# A Minibinder for a Winged Helix-Turn-Helix Domain

Our target is a winged helix-turn-helix domain-containing protein from Micromonospora, and our binder is an 83-residue minibinder. Everything here is computed, the structures as well as the changes in binding; nothing has been measured.

The target sequence: MRIMPTERAAAEIRRAYGVYRAQHPEGTGWMSLATLADRLDLTHGEIETAILHLVRTDRQFTVVPESNQKMLTVADWDAAVWIGGQWKHWISWDW

The starting design: PLSPEAREAILNMDPSAALRRLYMYFVMQKDEAALREILEVFRELGFSGVADEGERRLAAGKESLQEIVNRIFSEAEEERRAQ

Computed backbone of the complex, before any changes:
């Protein structure tokens, strides 16, 4: 079996999420894609591809749009990923 | 409307980043003029077929601006990812 760069990027995203959750134990469990992008040395394309992979392969992973888009910053839009007919802004793992 | 500086900045972005900035622009304006301006930029970015589809949908008058925007961005993202 060949190890794809996408699987490695997905593992990095999961690790970053775990670190984020440890830093915010009383938070909602949602991590913004802007925060994720800021913490990883991955391009938007690498994150996009990895998130598309996670959506298809990890039943515990969720990505959702921001319900109040006028509150989003430029960084949030720069990090957004288009999935299922919507720009997505937040990730979570069912913990 | 987009300032000349903002338009130039968007045209100098890679297509993926440009699409995100254009969508942000629509969210801030939410009017037909902004949508038509986005279609013009789509043509300059190489999404002329998508721009044509957006114009057809606008002319038909059967869909809200948000519905049209979501369709054309879906088509542009699909084209971008196919490359």

Two binder helices do most of the work. On helix 2, R20 hydrogen-bonds to the target's H44 and to the backbone of W77 and D78, and lies against W77, A80 and W87. Beside it, R21 forms a salt bridge with D78, while Y23, M24 and V27 cover W77. On helix 5, F73 and S74 rest on W82, and R80 and R81 pair with E48. E77 sits there too, touching W82 and W87 but close to E48, a like charge. This is our first current lead, and each trial is judged against the lead of its moment.

## Trial 1: S to N at position 16

Binder residue S16, on helix 2, only grazes the target's H44. The mutation puts a larger polar side chain there. Flag it as probably much looser than the current lead, which stays. The modelled N16 actually gains a hydrogen bond to H44, so the contacts don't explain the loss. One new bond on paper is no guarantee.

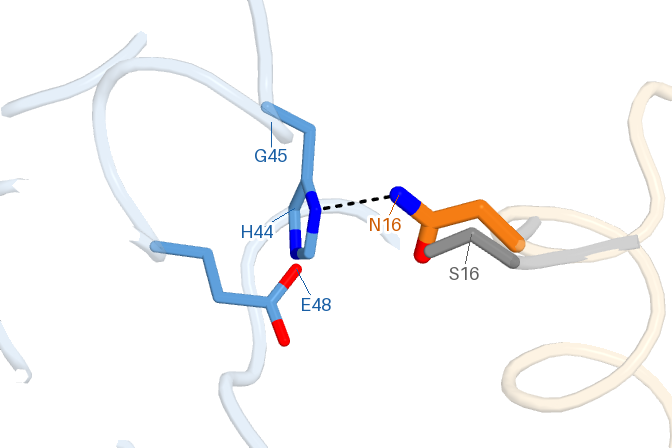
S to N at position 16 beside target residues H44, G45 and E48, with the old side chain gray, the new one orange and the target blue. In every panel, a dashed line is a polar contact in that particular model; a bond that most other predictions lack is treated as absent in the text.

## Trial 2: V to R at position 27

V27, on helix 2, is a small greasy residue resting on the target's W77. The mutation swaps it for a long, positively charged one. The log entry reads: binder likely far looser than the current lead, so V27 stays. R27 still touches W77 and adds a hydrogen bond to Q69. The likely cost is placing a charge where a nonpolar side chain suited the tryptophan, with the target's positive K70 nearby.

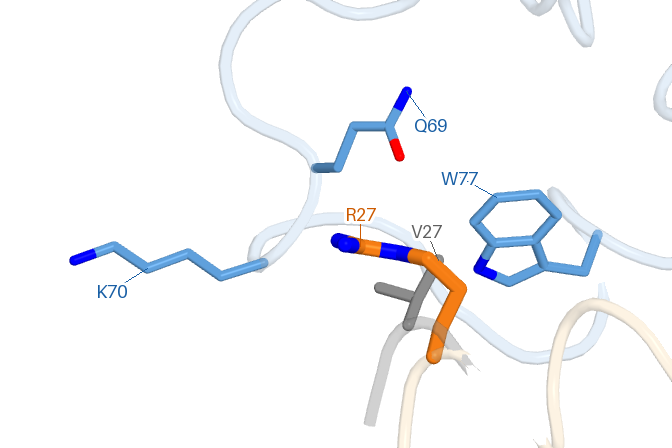
V to R at position 27, with target residues Q69, K70 and W77.

## Trial 3: N to L at position 70

N70, on helix 5, makes only slight contact with the target's W82. The mutation trades its polar side chain for a greasy one. Given this change, the model would expect binding that is diminished, plainly though not drastically, and the lead is kept. L70 touches W82 no better than N70 did. Meanwhile the binder's F73 loses its contact with W82, which may outweigh new contacts from V27 and K30 to K70.

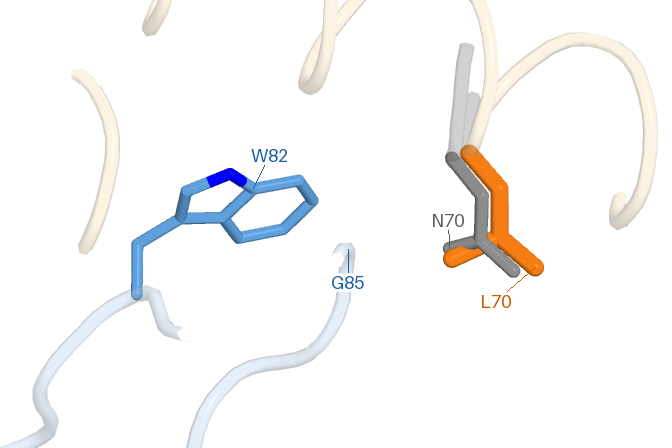
N to L at position 70, with target residues W82 and G85.

## Trial 4: S to L at position 74

S74, also on helix 5, rests against the target's W82. The mutation offers that ring a bigger, nonpolar partner. If the binder is given L74, it will likely bind the target about as well as before, so the lead doesn't change. L74 keeps the contact with W82 and adds no other. Extra greasy bulk seems to buy nothing here.

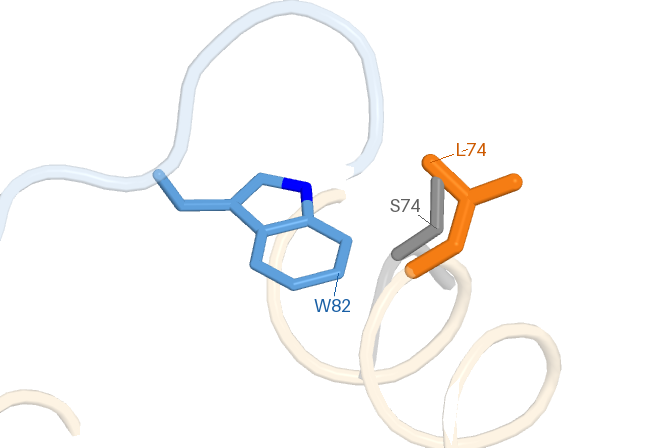
S to L at position 74, with target residue W82.

## Trial 5: R to K at position 21

R21, on helix 2, holds a salt bridge with the target's D78. The mutation keeps the positive charge but changes the group that carries it. The annotation is affinity-reducing, strongly so by prediction, and R21 stays in the lead. Yet K21 still forms the salt bridge in the model. The listed contacts don't account for the drop; they show only that keeping the charge isn't enough.

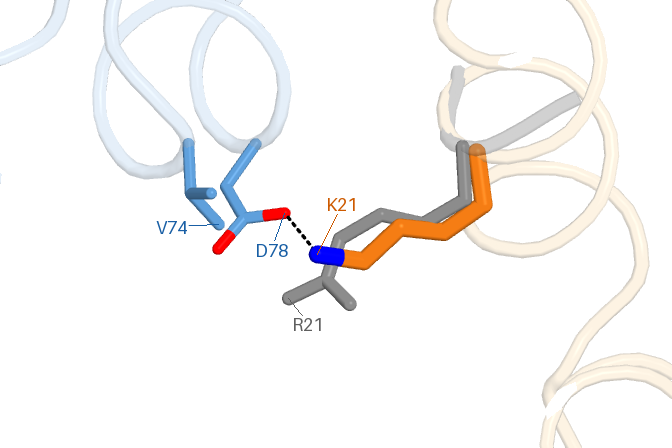
R to K at position 21, with target residues V74 and D78.

## Trial 6: R to F at position 20, with R to N at position 80

Two mutations arrive together. R20 is the binder's busiest residue, bonded to H44 and to the backbone of W77 and D78. R80, on helix 5, forms a salt bridge with the target's E48. Flag the pair as probably much looser than the current lead, which is retained. The model gives no trustworthy placement for the variant, so its new contacts can't be read. Both changes remove a positive charge, and we can't divide the blame.

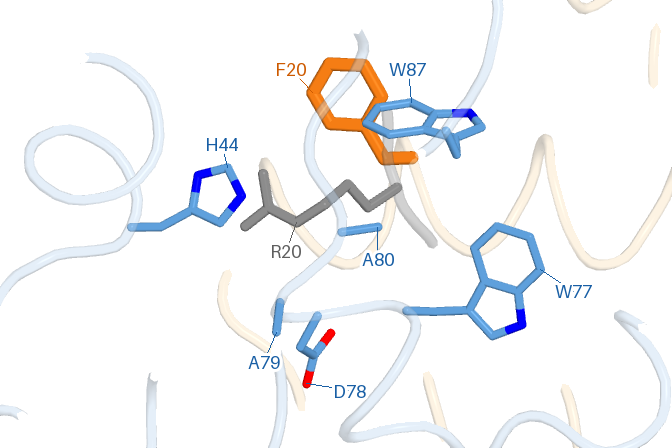
R to F at position 20, laid onto the earlier design's pose, with target residues H44, W77, D78, A79, A80 and W87.

## Trial 7: R to I at position 20

Now position 20 changes alone. The mutation replaces the arginine, with its bonds to H44 and to the backbone of W77 and D78, by a nonpolar isoleucine. The log entry: binder likely far looser than the current lead, and R20 remains. I20 still touches W77, D78 and W87, but every hydrogen bond from this position is gone. That loss is the likely reason, since isoleucine's side chain can't form any.

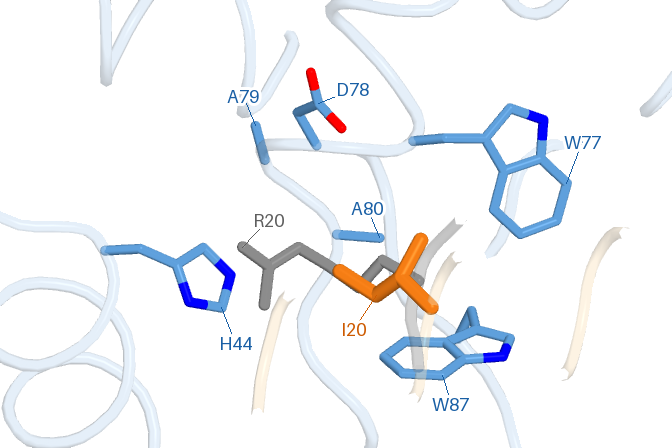
R to I at position 20, with target residues H44, W77, D78, A79, A80 and W87.

## Trial 8: R to F at position 20, with R to F at position 21

Here neighbouring arginines on helix 2 both become phenylalanine: R20, with its hydrogen bonds and broad contacts, and R21, with its salt bridge to the target's D78. Given both mutations, the model would expect binding that is severely diminished, and the lead holds. No reliable pose emerges. Losing two positive charges beside D78 is a plausible cause, but the trial doesn't separate the two positions.

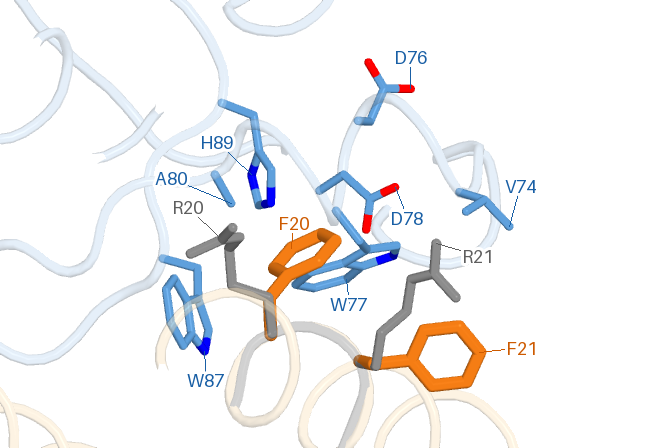
R to F at positions 20 and 21, laid onto the earlier design's pose, with target residues V74, D76, W77, D78, A80, W87 and H89.

## Trial 9: E to P at position 77

E77, on helix 5, touches the target's W82 and W87 while sitting near the like-charged E48. The mutation removes that charge, but brings in proline. If the binder is given P77, it will likely bind the target much worse, so E77 stays. The predicted pose is too uncertain to read. Proline is a poor fit inside a helix, which probably hides any benefit from losing the charge.

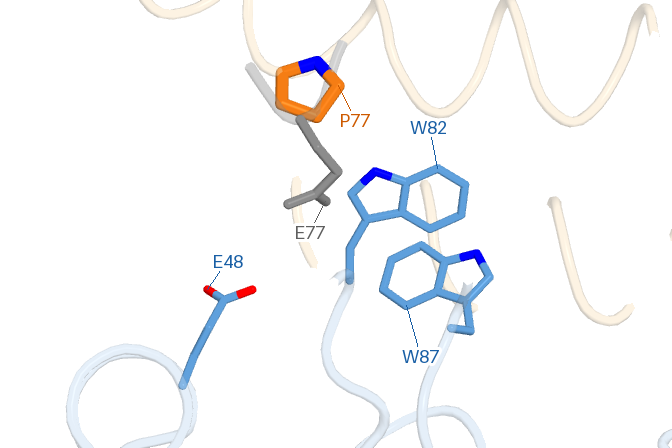
E to P at position 77, with target residues E48, W82 and W87.

## Trial 10: E to D at position 77

At the same position, this mutation keeps the negative charge and shortens the side chain that reached W82 and W87. The annotation is again affinity-reducing, with a large predicted effect, and the lead is unchanged. D77 still meets W82 but no longer W87, and it remains close to E48. The binder's R81 also loses its hydrogen bond to the backbone of W82. The likely reading is that contacts go while the charge clash stays.

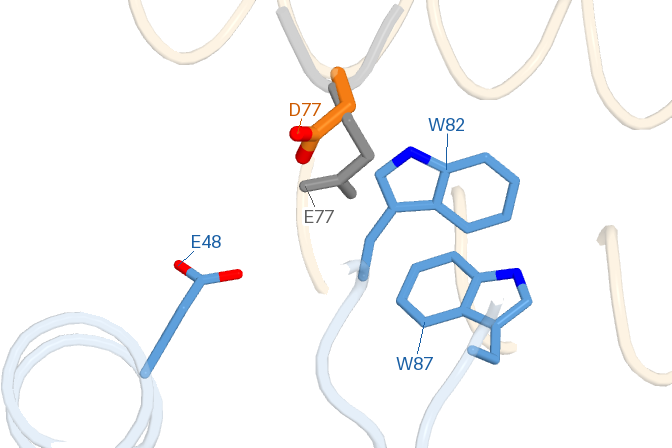
E to D at position 77, with target residues E48, W82 and W87.

## Trial 11: R to Y at position 20, with R to L at position 80

R20 changes again, this time to an aromatic residue that carries a hydroxyl. Alongside it, R80 gives up its salt bridge with the target's E48 for a nonpolar leucine. Flag the pair as probably much looser than the current lead, which carries on. There is no dependable pose to inspect. Both mutations lose positive charge, and their shares can't be told apart here.

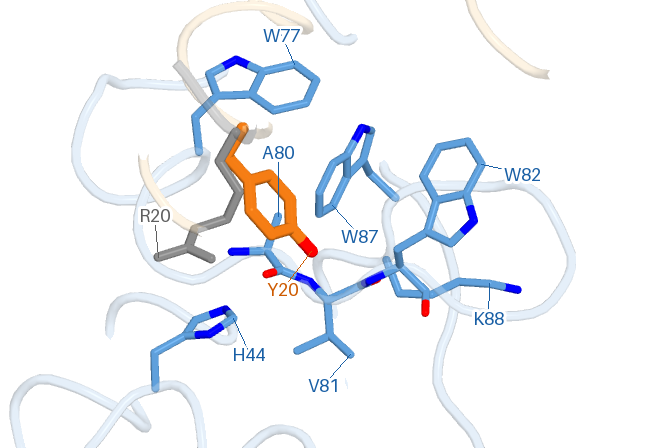
R to Y at position 20, laid onto the earlier design's pose, with target residues H44, W77, A80, V81, W82, W87 and K88.

## Trial 12: R to Y at position 20

The tyrosine now comes alone, in place of the arginine that bonds to H44 and the backbone of W77 and D78. The log entry: binder likely far looser than the current lead, so R20 stays. The new contacts can't be read with confidence. Still, this isolates the position: tyrosine is predicted to fail without any help from a change at 80. Its ring and hydroxyl apparently don't replace a long, charged side chain.

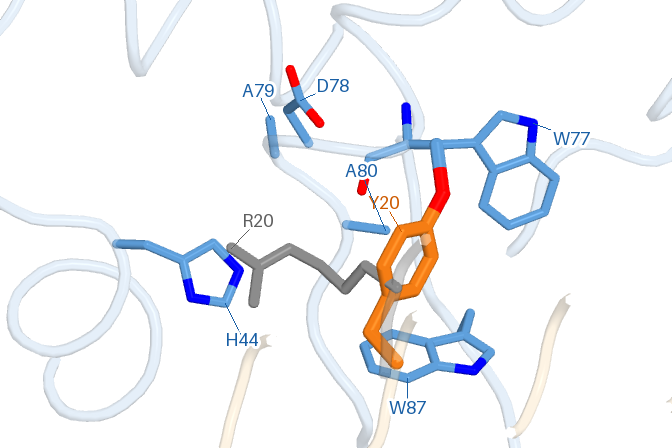
R to Y at position 20, with target residues H44, W77, D78, A79, A80 and W87.

## Trial 13: R to Q at position 20

Glutamine is polar and can hydrogen-bond, so this mutation asks whether polarity alone can stand in for R20 at H44, W77 and D78. Given Q20, the model would expect binding that is greatly diminished, and the arginine is kept. The pose is again unclear. Glutamine is shorter and uncharged, and either difference could matter.

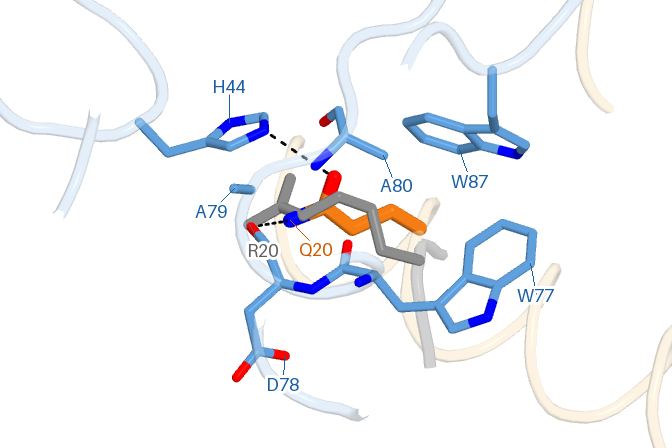
R to Q at position 20, with target residues H44, W77, D78, A79, A80 and W87.

## Trial 14: Y to F at position 23, with V to W at position 27

Both positions lie on helix 2. Y23 touches the target's W77 and W87, and V27 touches W77. The mutations strip a hydroxyl from one and greatly enlarge the other. If the binder is given both, it will likely bind the target much worse, so the lead stands. No firm pose is available. The bulk of W27 may crowd the site, but the fault could lie with either change.

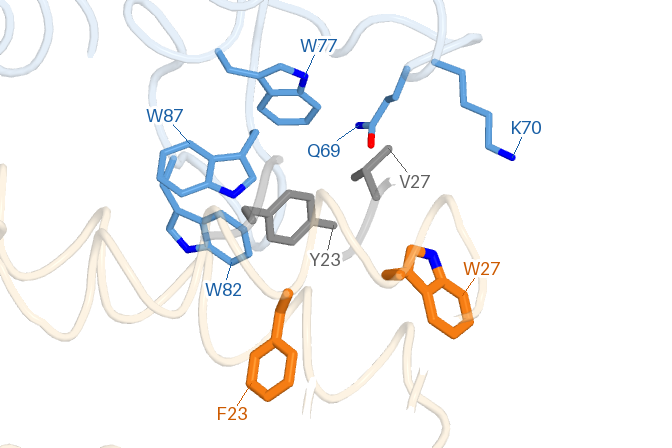
Y to F at position 23 and V to W at position 27, laid onto the earlier design's pose, with target residues Q69, K70, W77, W82 and W87.

## Trial 15: R to E at position 20

This mutation reverses the charge of R20, the residue that reaches H44, W77 and D78. The annotation is affinity-reducing, by a wide predicted margin, and R20 is retained. The model can't place the variant confidently. A negative side chain near the target's D78 would be expected to repel it.

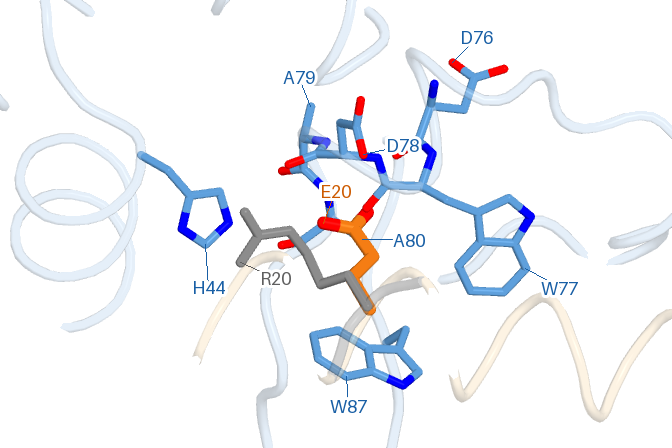
R to E at position 20, laid onto the earlier design's pose, with target residues H44, D76, W77, D78, A79, A80 and W87.

## Trial 16: E to N at position 77

We return to E77, which touches W82 and W87 beside the like-charged E48. Asparagine is about the size of aspartate but neutral. Flag this mutation as probably tighter than the current lead; N77 is carried forward. It keeps W82 and gives up W87, which the binder's L19 now touches. Since the similarly sized D77 did badly, relief from the repulsion with E48 is the likely gain.

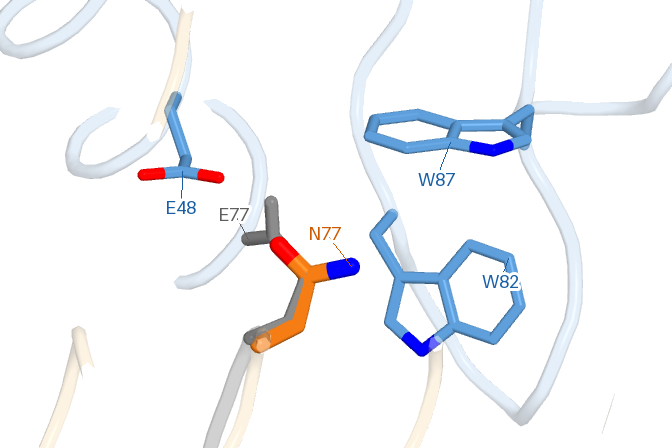
E to N at position 77, with target residues E48, W82 and W87.

## Trial 17: P to S at position 1, with S to D at position 74

P1 sits in a loop with no steady contact to the target. S74, on helix 5, rests on W82, and its mutation adds a negative charge. The log entry: binder likely tighter than the current lead, and both changes are carried forward. D74 keeps its contact with W82 and gains a hydrogen bond to it, a plausible source of the improvement. S1 still touches nothing steadily, though the pair was never split.

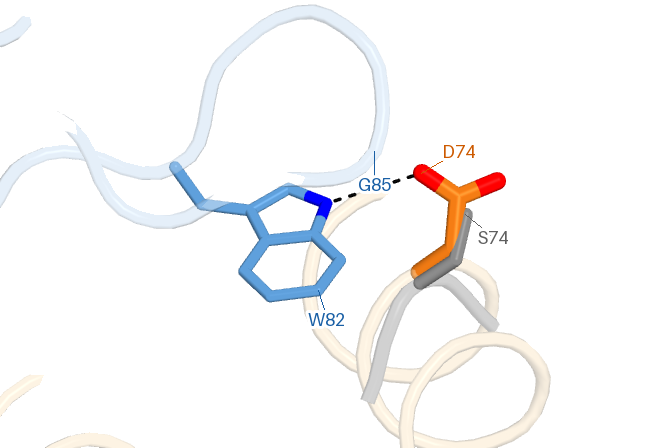
S to D at position 74, with target residues W82 and G85.

## Trial 18: K to E at position 30

K30 lies in a loop and makes no steady contact with the target. The mutation turns its positive charge negative. Given E30, the model would expect binding that is improved, and it joins the lead. E30 forms a salt bridge with the target's K70, and the binder's V27 now touches K70 as well. Opposite charges in place of like ones are the probable reason.

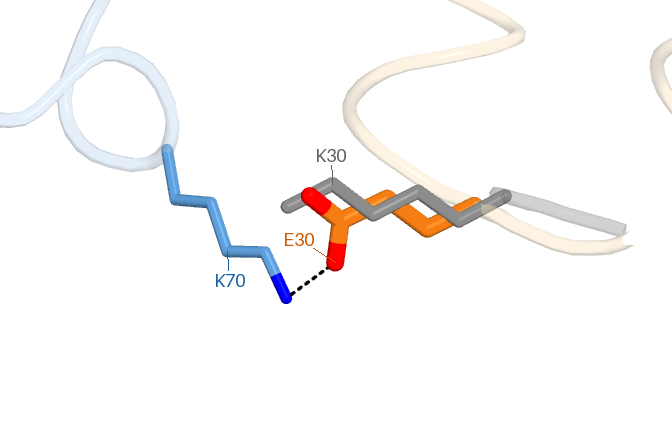
K to E at position 30, with target residue K70.

## The final design

The current lead is now the overall best, with S1, E30, D74 and N77, and it is predicted to bind far better than the starting design.

The final sequence: SLSPEAREAILNMDPSAALRRLYMYFVMQEDEAALREILEVFRELGFSGVADEGERRLAAGKESLQEIVNRIFDEANEERRAQ

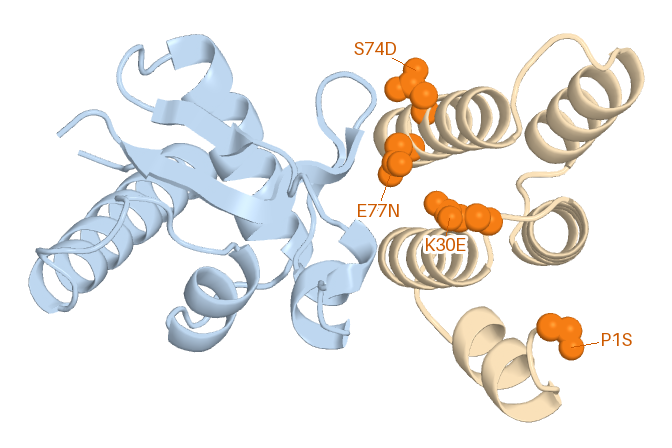
The whole final complex, target pale blue and binder pale orange, with side chains that differ from the start as orange spheres.

## What this target wants from a binder

The predictions favor an arginine at position 20 above all, reaching H44 and the backbone of W77 and D78. Nonpolar, aromatic, neutral polar and negative replacements all fall far behind. They favor arginine at 21 too, where even lysine does poorly beside D78. Around W77, keep Y23, M24 and a modest nonpolar residue at 27; arginine there looks costly, and tryptophan was tested only alongside a change at 23.

Along helix 5, match the charges. Positive R80 and R81 suit the target's E48, though R80 was never varied alone. Position 77 favors a neutral asparagine over a negative side chain, and proline should be avoided. F73 covers W82, where position 74 tolerates leucine and seems to welcome aspartate, with the caveat that P1 changed too. At position 30, a negative residue answers K70. Finally, leave S16 and N70 alone: the changes tried there are predicted to hurt, even where a new hydrogen bond appears.